# Shaping a nanobody against ribosomal protein bS6

The target is bS6, a protein of the small ribosomal subunit, from a Patescibacteria bacterium. The site is a face of beta strands with adjoining loops, where hydrophobic and charged side chains lie side by side.

Target sequence: MDTVQRNYELTYILPGSLTDSEVAQLKTQVEQILKKFSAQVLKNEDWGRRPLAYTIVHEGKKQNDGVYTHVVFALEPSKAPALEREVYLSNVVMRHLLVVAEEVEEEVTPEA

Starting nanobody: EVQLVESGGGLVQAGGSLRLSCVASGINIENSLMAWYRQPPGNERDWVATILDWQPKYADSVKGRFTVSRDNAKNTLYLQMNSLEPEDTATYYCWDFVLEIWGQGTLVTVSS

Co-folded model of the target and the binder:
């Protein structure tokens, strides 16, 4: 039987000093973490590169810009703590917030 | 000292409207990535809306009913909630992604 899944929302910020190619590589690493835990991505939106209101120190470097991404995905709830721990320990993102989501109308997200 | 203070919650009948405010002190919110989240009774915190420089983003369940906005002169983030439903009952929080701070929350109760 399939396990019960719940929707989650992950918003994360990547270092803005990186090139677009480097940002894409980091986004791929986040997606690999999601895939490792069998998360089913329902929405993935780029919210853009922008100045940070306050400097973030990430891996010993000051970052004055960030690249924001918002992902909605389905996941077995028992896996959520481990997924978030992996995101945190990977140090790929400067900031993240993982919360549960209300049910989302299924949309066919265009394949990139 | 940095604080976010939510207000404007209360009891409203289904179909009604409320406007929530999140007043920031100690920071300038003009360039901040900020969001509204809500916590229904007995449940975990859900994403509601995020304000971006040129385009706000909304959870599917609130699109067309809720509007997030920012008044830079008053250093205040707003959430206009229309066509409220009992499912919108929750404590609403504002959040700053860079500083990683929450407000204290404001309770919204929607009666049927």
């Amino acid at each position: 039987m399939d396990t019960v899944q719940r929707n989650y929302e992950l918003t994360y910020i990547l270092p803005g000093s990186l090139t677009d190619s480097e940002v894409a590589q980091l986004k791929t690493q986040v997606e690999q973490i999601l895939k490792k835990f069998s998360a089913q991505v329902l929405k993935n939106e780029d919210w853009g590169r922008r100045p940070l209101a306050y400097t973030i120190v990430h891996e010993g470097k000051k970052q004055n810009d960030g690249v924001y991404t918002h992902v909605v995905f389905a996941l077995e709830p028992s896996k959520a703590p481990a997924l978030e721990r992996e995101v945190y320990l990977s140090n790929v993102v400067m900031r993240h917030l993982l919360v549960v989501a209300e049910e989302v109308e299924e949309e066919v997200t265009p394949e990139a | 000292e940095v604080q976010l203070v939510e207000s404007g919650g209360g009891l409203v009948q289904a179909g009604g409207s409320l406007r929530l405010s999140c007043v920031a002190s100690g920071i300038n919110i003009e360039n901040s990535l900020m969001a509204w989240y809500r916590q229904p009774p007995g449940n975990e915190r859900d994403w509601v809306a995020t304000i971006l420089d040129w385009q706000p983003k909304y959870a599917d369940s609130v699109k067309g009913r809720f509007t997030v906005s920012r008044d830079n002169a008053k250093n205040t983030l707003y959430l206009q909630m229309n066509s409220l439903e009992p499912e919108d009952t929750a404590t609403y929080y504002c959040w700053d992604f860079v500083l990683e701070i929450w407000g204290q929350g404001t309770l919204v109760t929607v009666s049927s």

All structures and outcomes here are computed predictions, untested by experiment. Residues are numbered sequentially along each chain, not by an antibody scheme. Each candidate is made from and compared with the reference, the best design so far, and its mutations carry forward only if it becomes the new reference.

## The binding loops around target Tyr54 and Arg95

The first candidate changes asparagine 28 to leucine, tryptophan 95 to isoleucine, leucine 99 to aspartate and glutamate 100 to isoleucine. In CDR1, Asn28 makes a backbone hydrogen bond to target Tyr54. In CDR3, Trp95 rests on target Leu97, Leu99 meets target Tyr54, and Glu100 forms a salt bridge with target Arg95.

Predicted affinity is lower, and no reliable binding arrangement emerges. Giving up a salt bridge while putting a charge beside an aromatic ring may both contribute.

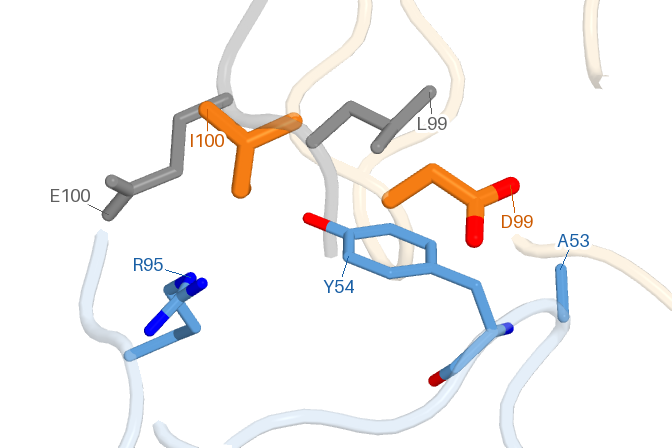
Glutamate 100 to isoleucine and leucine 99 to aspartate, with old side chains gray, new ones orange, and target Ala53, Tyr54 and Arg95 blue. Each close-up shows one of several predicted models, with close polar atoms joined by dashes; the text goes by what most predictions agree on, which may be fewer bonds.

Next come isoleucine 27 to leucine, leucine 33 to tyrosine, valine 98 to alanine and leucine 99 to asparagine. Ile27 and Leu99 touch target Tyr54, and Leu33 touches target Tyr68. Val98 lies against target Tyr54 and Ile56, with a backbone hydrogen bond to Arg95.

This candidate is predicted to bind worse. Its placement is uncertain, though thinner hydrophobic cover around target Tyr54 is a plausible cost.

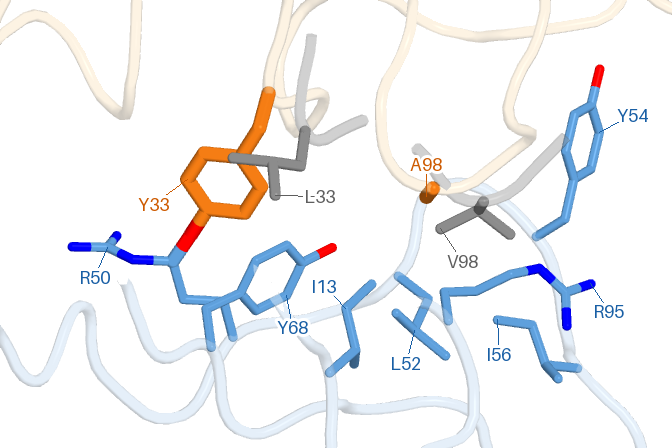
Valine 98 to alanine and leucine 33 to tyrosine, near target Tyr54, Ile56 and Tyr68.

A single CDR1 mutation takes serine 32 to lysine, where the serine only grazes target Ala53 and Tyr54. Predicted binding is sharply reduced, with no dependable model of the complex. A long, charged side chain may not fit so near the target loop.

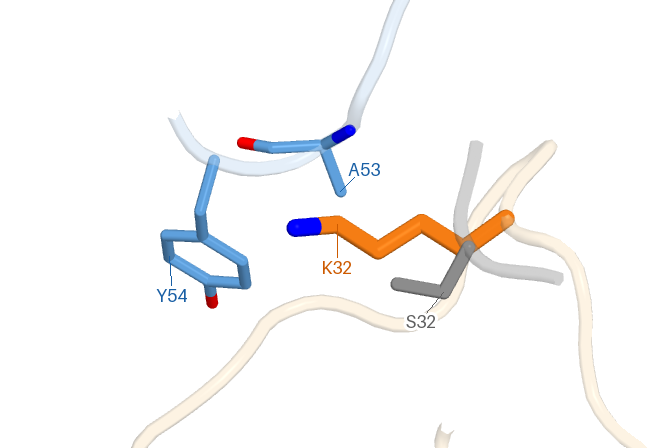
Serine 32 to lysine, overlaid on the reference pose beside target Ala53 and Tyr54.

Another candidate combines proline 56 to isoleucine, lysine 57 to tyrosine, valine 98 to methionine and glutamate 100 to glutamine. In CDR2, Pro56 has no lasting target contact and Lys57 lies on target Trp47. Val98 meets target Tyr54, Ile56 and Arg95, and Glu100 pairs with that arginine.

Predicted affinity is lower, so the starting nanobody remains the reference. The new contacts cannot be trusted, but neutralizing Glu100 would remove its salt bridge.

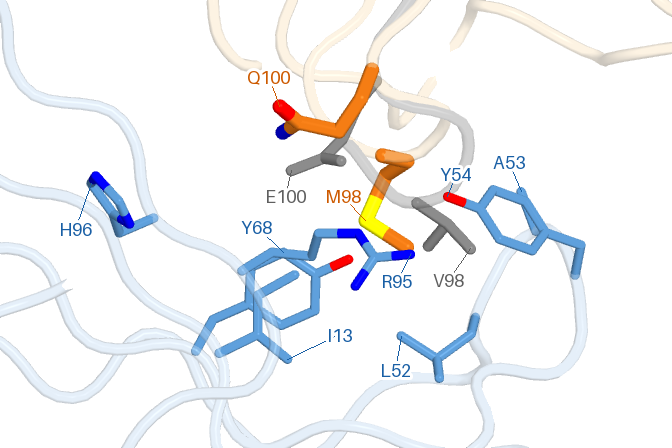
Valine 98 to methionine and glutamate 100 to glutamine, near target Tyr54, Tyr68 and Arg95.

## CDR2 and CDR3 across the strands

The next mutations are leucine 52 to phenylalanine, lysine 57 to arginine, phenylalanine 97 to leucine and valine 98 to leucine. Binder Leu52 touches target Trp47 and Arg50, and Lys57 shares that tryptophan. Phe97 covers target Thr11 and Leu97, while Val98 sits against target Tyr54 and Ile56.

Predicted binding is improved, and all four enter the reference. The nanobody shifts on the target. Phe52 adds target Tyr68 to the earlier contacts, and Arg57 forms a salt bridge with target Glu9. Binder Leu97 lies against target Arg95 and His96, while Leu98 meets target Leu52 and Ala53 and keeps the backbone bond to Arg95. Elsewhere, binder Leu33 moves from target Tyr68 to Thr11, and Asn28 loses its hydrogen bond. The new charge pair and broader aromatic contact may help, but no single mutation can be credited.

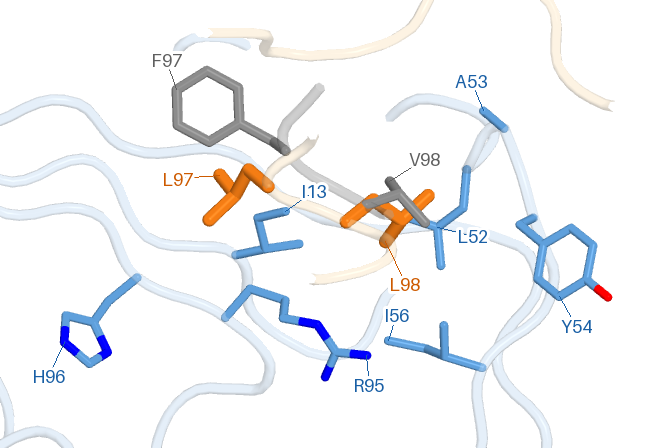
Valine 98 to leucine and phenylalanine 97 to leucine, with target Leu52, Ala53, Arg95 and His96.

On this background come asparagine 31 to valine, arginine 57 to asparagine, tryptophan 95 to leucine and leucine 97 to tyrosine. Asn31 brushes target Ala53 and Tyr68, and Arg57 pairs with target Glu9. Trp95 covers target Leu97, and binder Leu97 meets target Arg95 and His96.

Predicted affinity is much lower, and the nanobody finds no convincing position. Losing the Glu9 salt bridge and reshaping the hydrophobic surface of CDR3 are both possible causes.

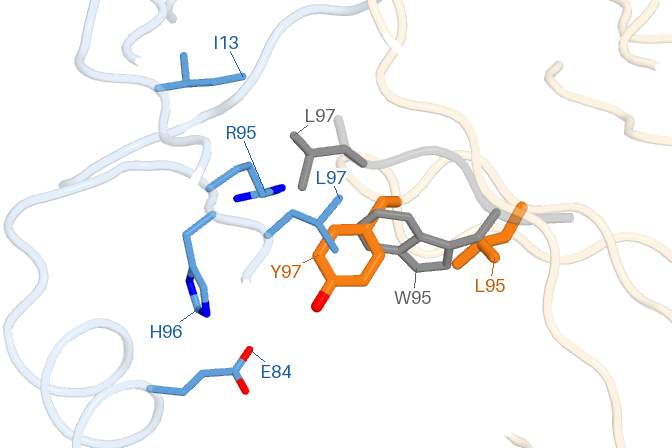
Leucine 97 to tyrosine and tryptophan 95 to leucine, near target Ile13, Arg95, His96 and Leu97.

## The CDR3 tip and the target loop

One candidate changes only leucine 98 to lysine. The leucine nestles against target Leu52 and Ala53, its backbone bonded to target Arg95. The candidate is predicted to bind far worse, and its geometry is unresolved. A positive charge may be unwelcome between this loop and the arginine.

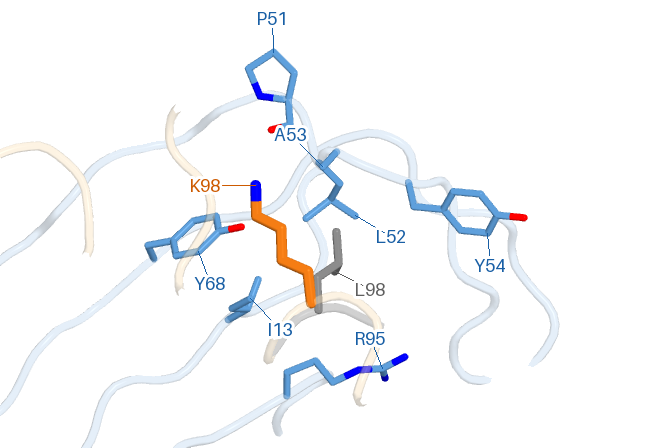
Leucine 98 to lysine, overlaid on the reference pose among target Leu52, Ala53, Tyr54 and Arg95.

The same contacts are at stake in changing leucine 98 to glutamate. Predicted affinity is higher, and Glu98 joins the reference.

The glutamate still touches target Leu52 and keeps the backbone bond to Arg95. It also hydrogen bonds to target Tyr68 and to the backbone of Ala53 and Tyr54. A carboxylate can accept hydrogen bonds from backbone amides and a tyrosine hydroxyl, so it probably satisfies polar groups that leucine could only cover.

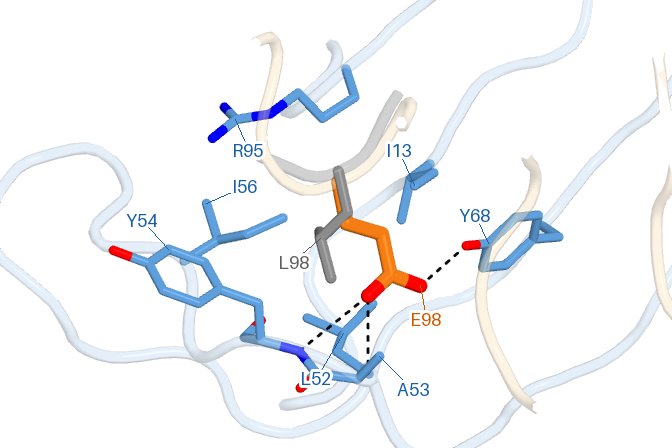
Leucine 98 to glutamate, with target Leu52, Ala53, Tyr54, Tyr68 and Arg95.

Next door, leucine 99 to alanine shortens a side chain that leans on target Tyr54. Predicted binding is greatly improved, making this the reference.

Ala99 still touches the tyrosine. Framework Lys63 gains a salt bridge with target Glu102, while binder Leu97 loses contact with target His96. The smaller residue may let the nanobody settle more comfortably, although the contacts alone do not explain so large a gain.

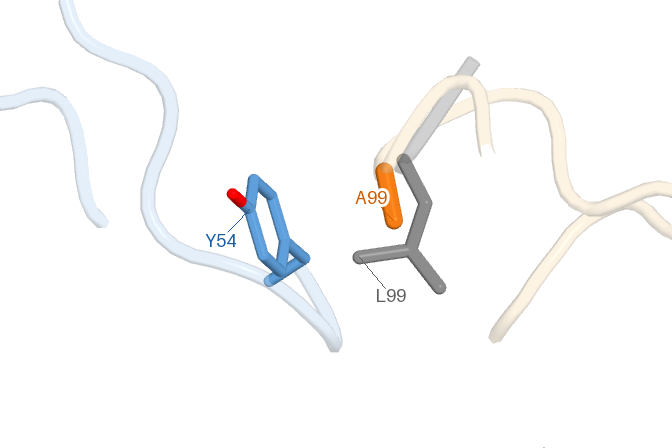
Leucine 99 to alanine beside target Tyr54.

The following candidate changes glutamate 98 to serine. In the reference, Glu98 lies against target Leu52 and Tyr68 and hydrogen bonds to Tyr68 and the loop backbone. Predicted affinity is much lower. Serine touches target Tyr54 and retains the backbone bond to Arg95, but seems too short to reproduce the glutamate's side-chain bonds.

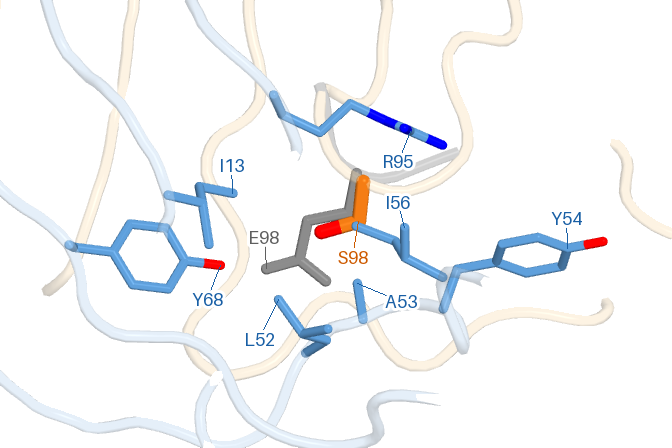
Glutamate 98 to serine, near target Ala53, Tyr54, Tyr68 and Arg95.

Changing glutamate 98 to leucine puts the earlier residue into that same network, now with Ala99 alongside. Predicted binding is strongly reduced. Leucine contacts target Leu52, Ala53 and Tyr54 without any side-chain hydrogen bonds, which suggests that filling the space is not enough.

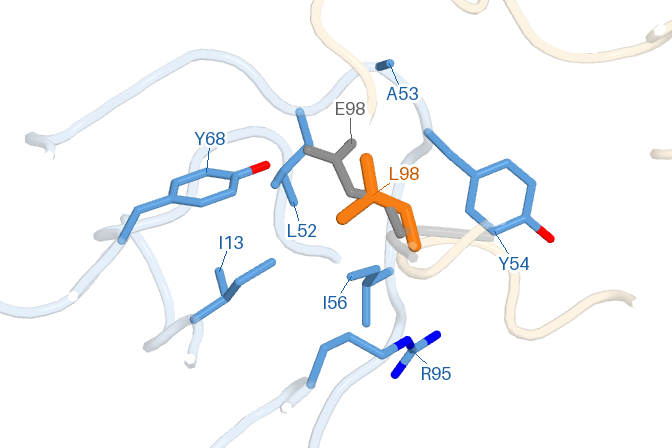
Glutamate 98 to leucine, with target Leu52, Ala53, Tyr54 and Tyr68.

A broader candidate carries asparagine 31 to leucine, phenylalanine 52 to leucine, glutamate 98 to valine and glutamate 100 to glutamine. Asn31 skims target Tyr68, and Phe52 spans target Trp47, Arg50 and Tyr68. Glu98 bonds to the target loop and Tyr68, and Glu100 pairs with target Arg95.

It is predicted to bind much worse. Leu31 reaches target Ala53, but binder Leu52 misses target Arg50. Val98 lacks the side-chain hydrogen bonds, and Gln100 touches target Arg95 without a salt bridge. Any of these losses could contribute.

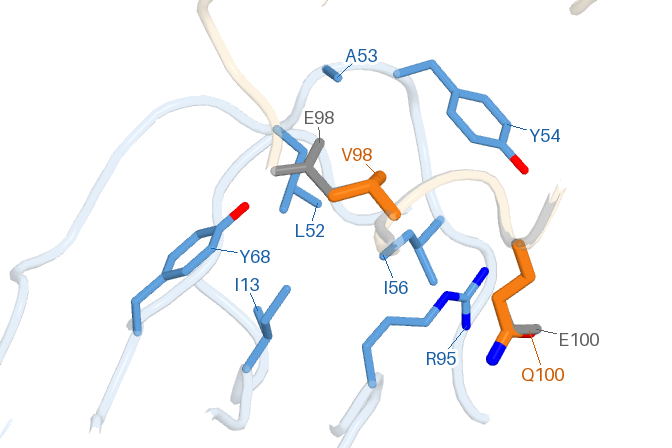
Glutamate 98 to valine and glutamate 100 to glutamine, near target Tyr54, Tyr68 and Arg95.

Glutamate 98 to valine is then made alone, again replacing the partner of target Tyr68 and the loop backbone. Predicted affinity is far lower, so this mutation is enough for a large loss. Valine meets target Leu52, Tyr54 and Ile56, while binder Trp95 slips off target Leu97. As with serine and leucine, the backbone bond to target Arg95 survives, pointing to the carboxylate as the likely difference.

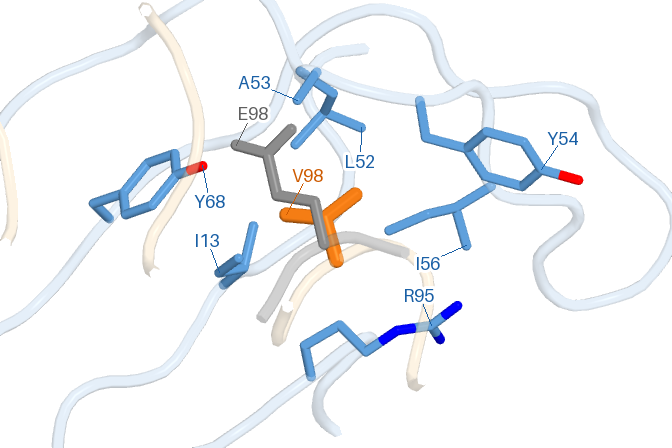
Glutamate 98 to valine, among target Leu52, Tyr54, Ile56 and Tyr68.

## CDR1 and CDR3 around target Ala53 and Tyr54

The next set is asparagine 28 to proline, asparagine 31 to leucine, serine 32 to alanine and proline 56 to isoleucine. Asn28 and Ser32 only brush target Ala53, Asn31 scarcely reaches target Tyr68, and Pro56 has no consistent partner.

Predicted binding is improved, and the reference takes all four. Pro28 and Leu31 both rest on target Ala53, while Ala32 remains marginal and binder Ile56 makes no stable contact. Ile27 gains contact with target Tyr54, and Gln55 with target Trp47. Glu98 loses its contact with target Leu52 and its bonds to the loop backbone, but keeps those to Tyr68 and Arg95. A more hydrophobic CDR1 may outweigh those losses, though the mutations' effects cannot be separated.

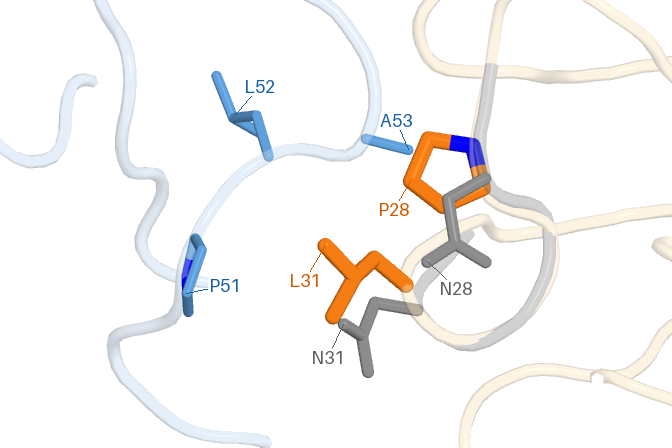
Asparagine 31 to leucine and asparagine 28 to proline, beside target Pro51, Leu52 and Ala53.

Glutamate 98 to arginine replaces the residue now bonded to target Tyr68 and Arg95. Predicted affinity is much lower, with no trustworthy placement. Like the lysine result, this suggests that a long, positive side chain suits this spot poorly.

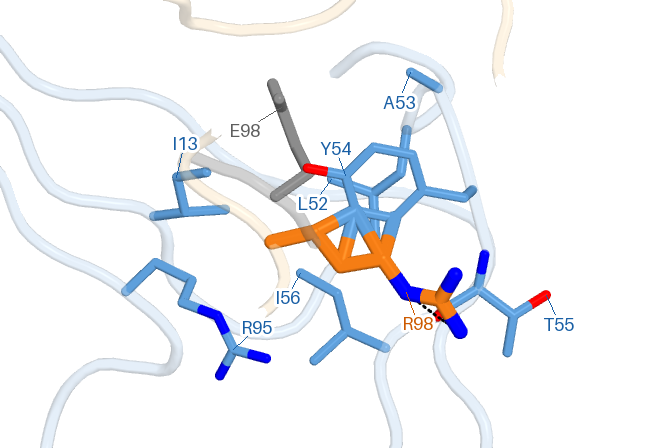
Glutamate 98 to arginine, near target Leu52, Ala53, Tyr54 and Arg95.

Another candidate changes isoleucine 27 to leucine, proline 28 to isoleucine, leucine 97 to tyrosine and alanine 99 to tryptophan. Between them, Ile27, Pro28 and Ala99 cover target Ala53 and Tyr54. Binder Leu97 touches target Ile13, Arg95 and Leu97, with a backbone bond to the arginine.

Predicted binding is greatly reduced, and the modelled complex is too uncertain to read. Large aromatic rings at 97 and 99 may crowd CDR3, though the CDR1 mutations could also matter.

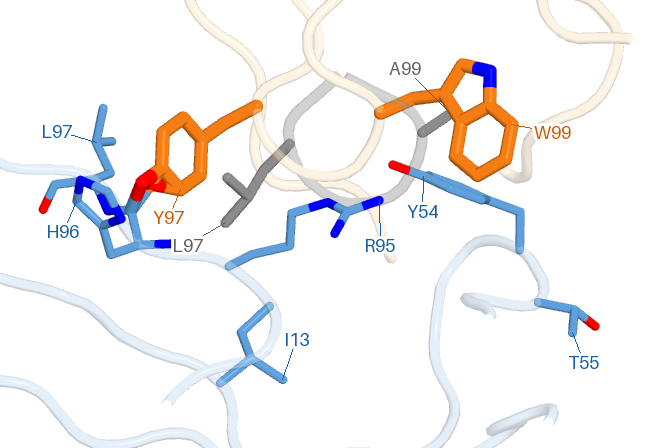
Leucine 97 to tyrosine and alanine 99 to tryptophan, with target Ile13, Tyr54, Arg95 and Leu97.

## The whole interface

The best design carries Pro28, Leu31, Ala32, Phe52, Ile56, Arg57, Leu97, Glu98 and Ala99, and is predicted to bind far better than the starting nanobody, with a confidently modelled interface.

Final sequence: EVQLVESGGGLVQAGGSLRLSCVASGIPIELALMAWYRQPPGNERDWVATIFDWQIRYADSVKGRFTVSRDNAKNTLYLQMNSLEPEDTATYYCWDLEAEIWGQGTLVTVSS

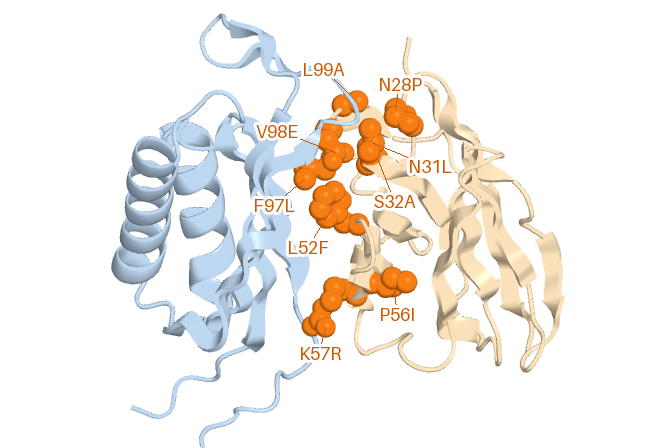
The final complex, with the target pale blue, the nanobody pale orange and side chains that differ from the start as orange spheres.

The predictions most clearly favor two features of CDR3, both isolated by single mutations. At binder position 98, they prefer glutamate, which hydrogen bonds to target Tyr68, over leucine, valine, serine or a positive residue. At 99, they prefer a small alanine to leucine against target Tyr54.

The other preferences rest on grouped mutations and retained contacts. On the strands, the predictions favor hydrophobic binder Trp95 and Leu97 over target Leu97, and aromatic Phe52 against target Trp47, Arg50 and Tyr68. At the loop, they favor nonpolar binder residues at 27, 28 and 31 around target Ala53. Complementary charges surround these patches, with binder Asp53, Arg57, Lys63 and Glu100 pairing with target Arg50, Glu9, Glu102 and Arg95, respectively.

The predictions argue against lysine at binder position 32 and positive charge at 98. More tentatively, they also disfavor tyrosine at 97, a bulky residue at 99, and giving up the salt bridges at 57 and 100.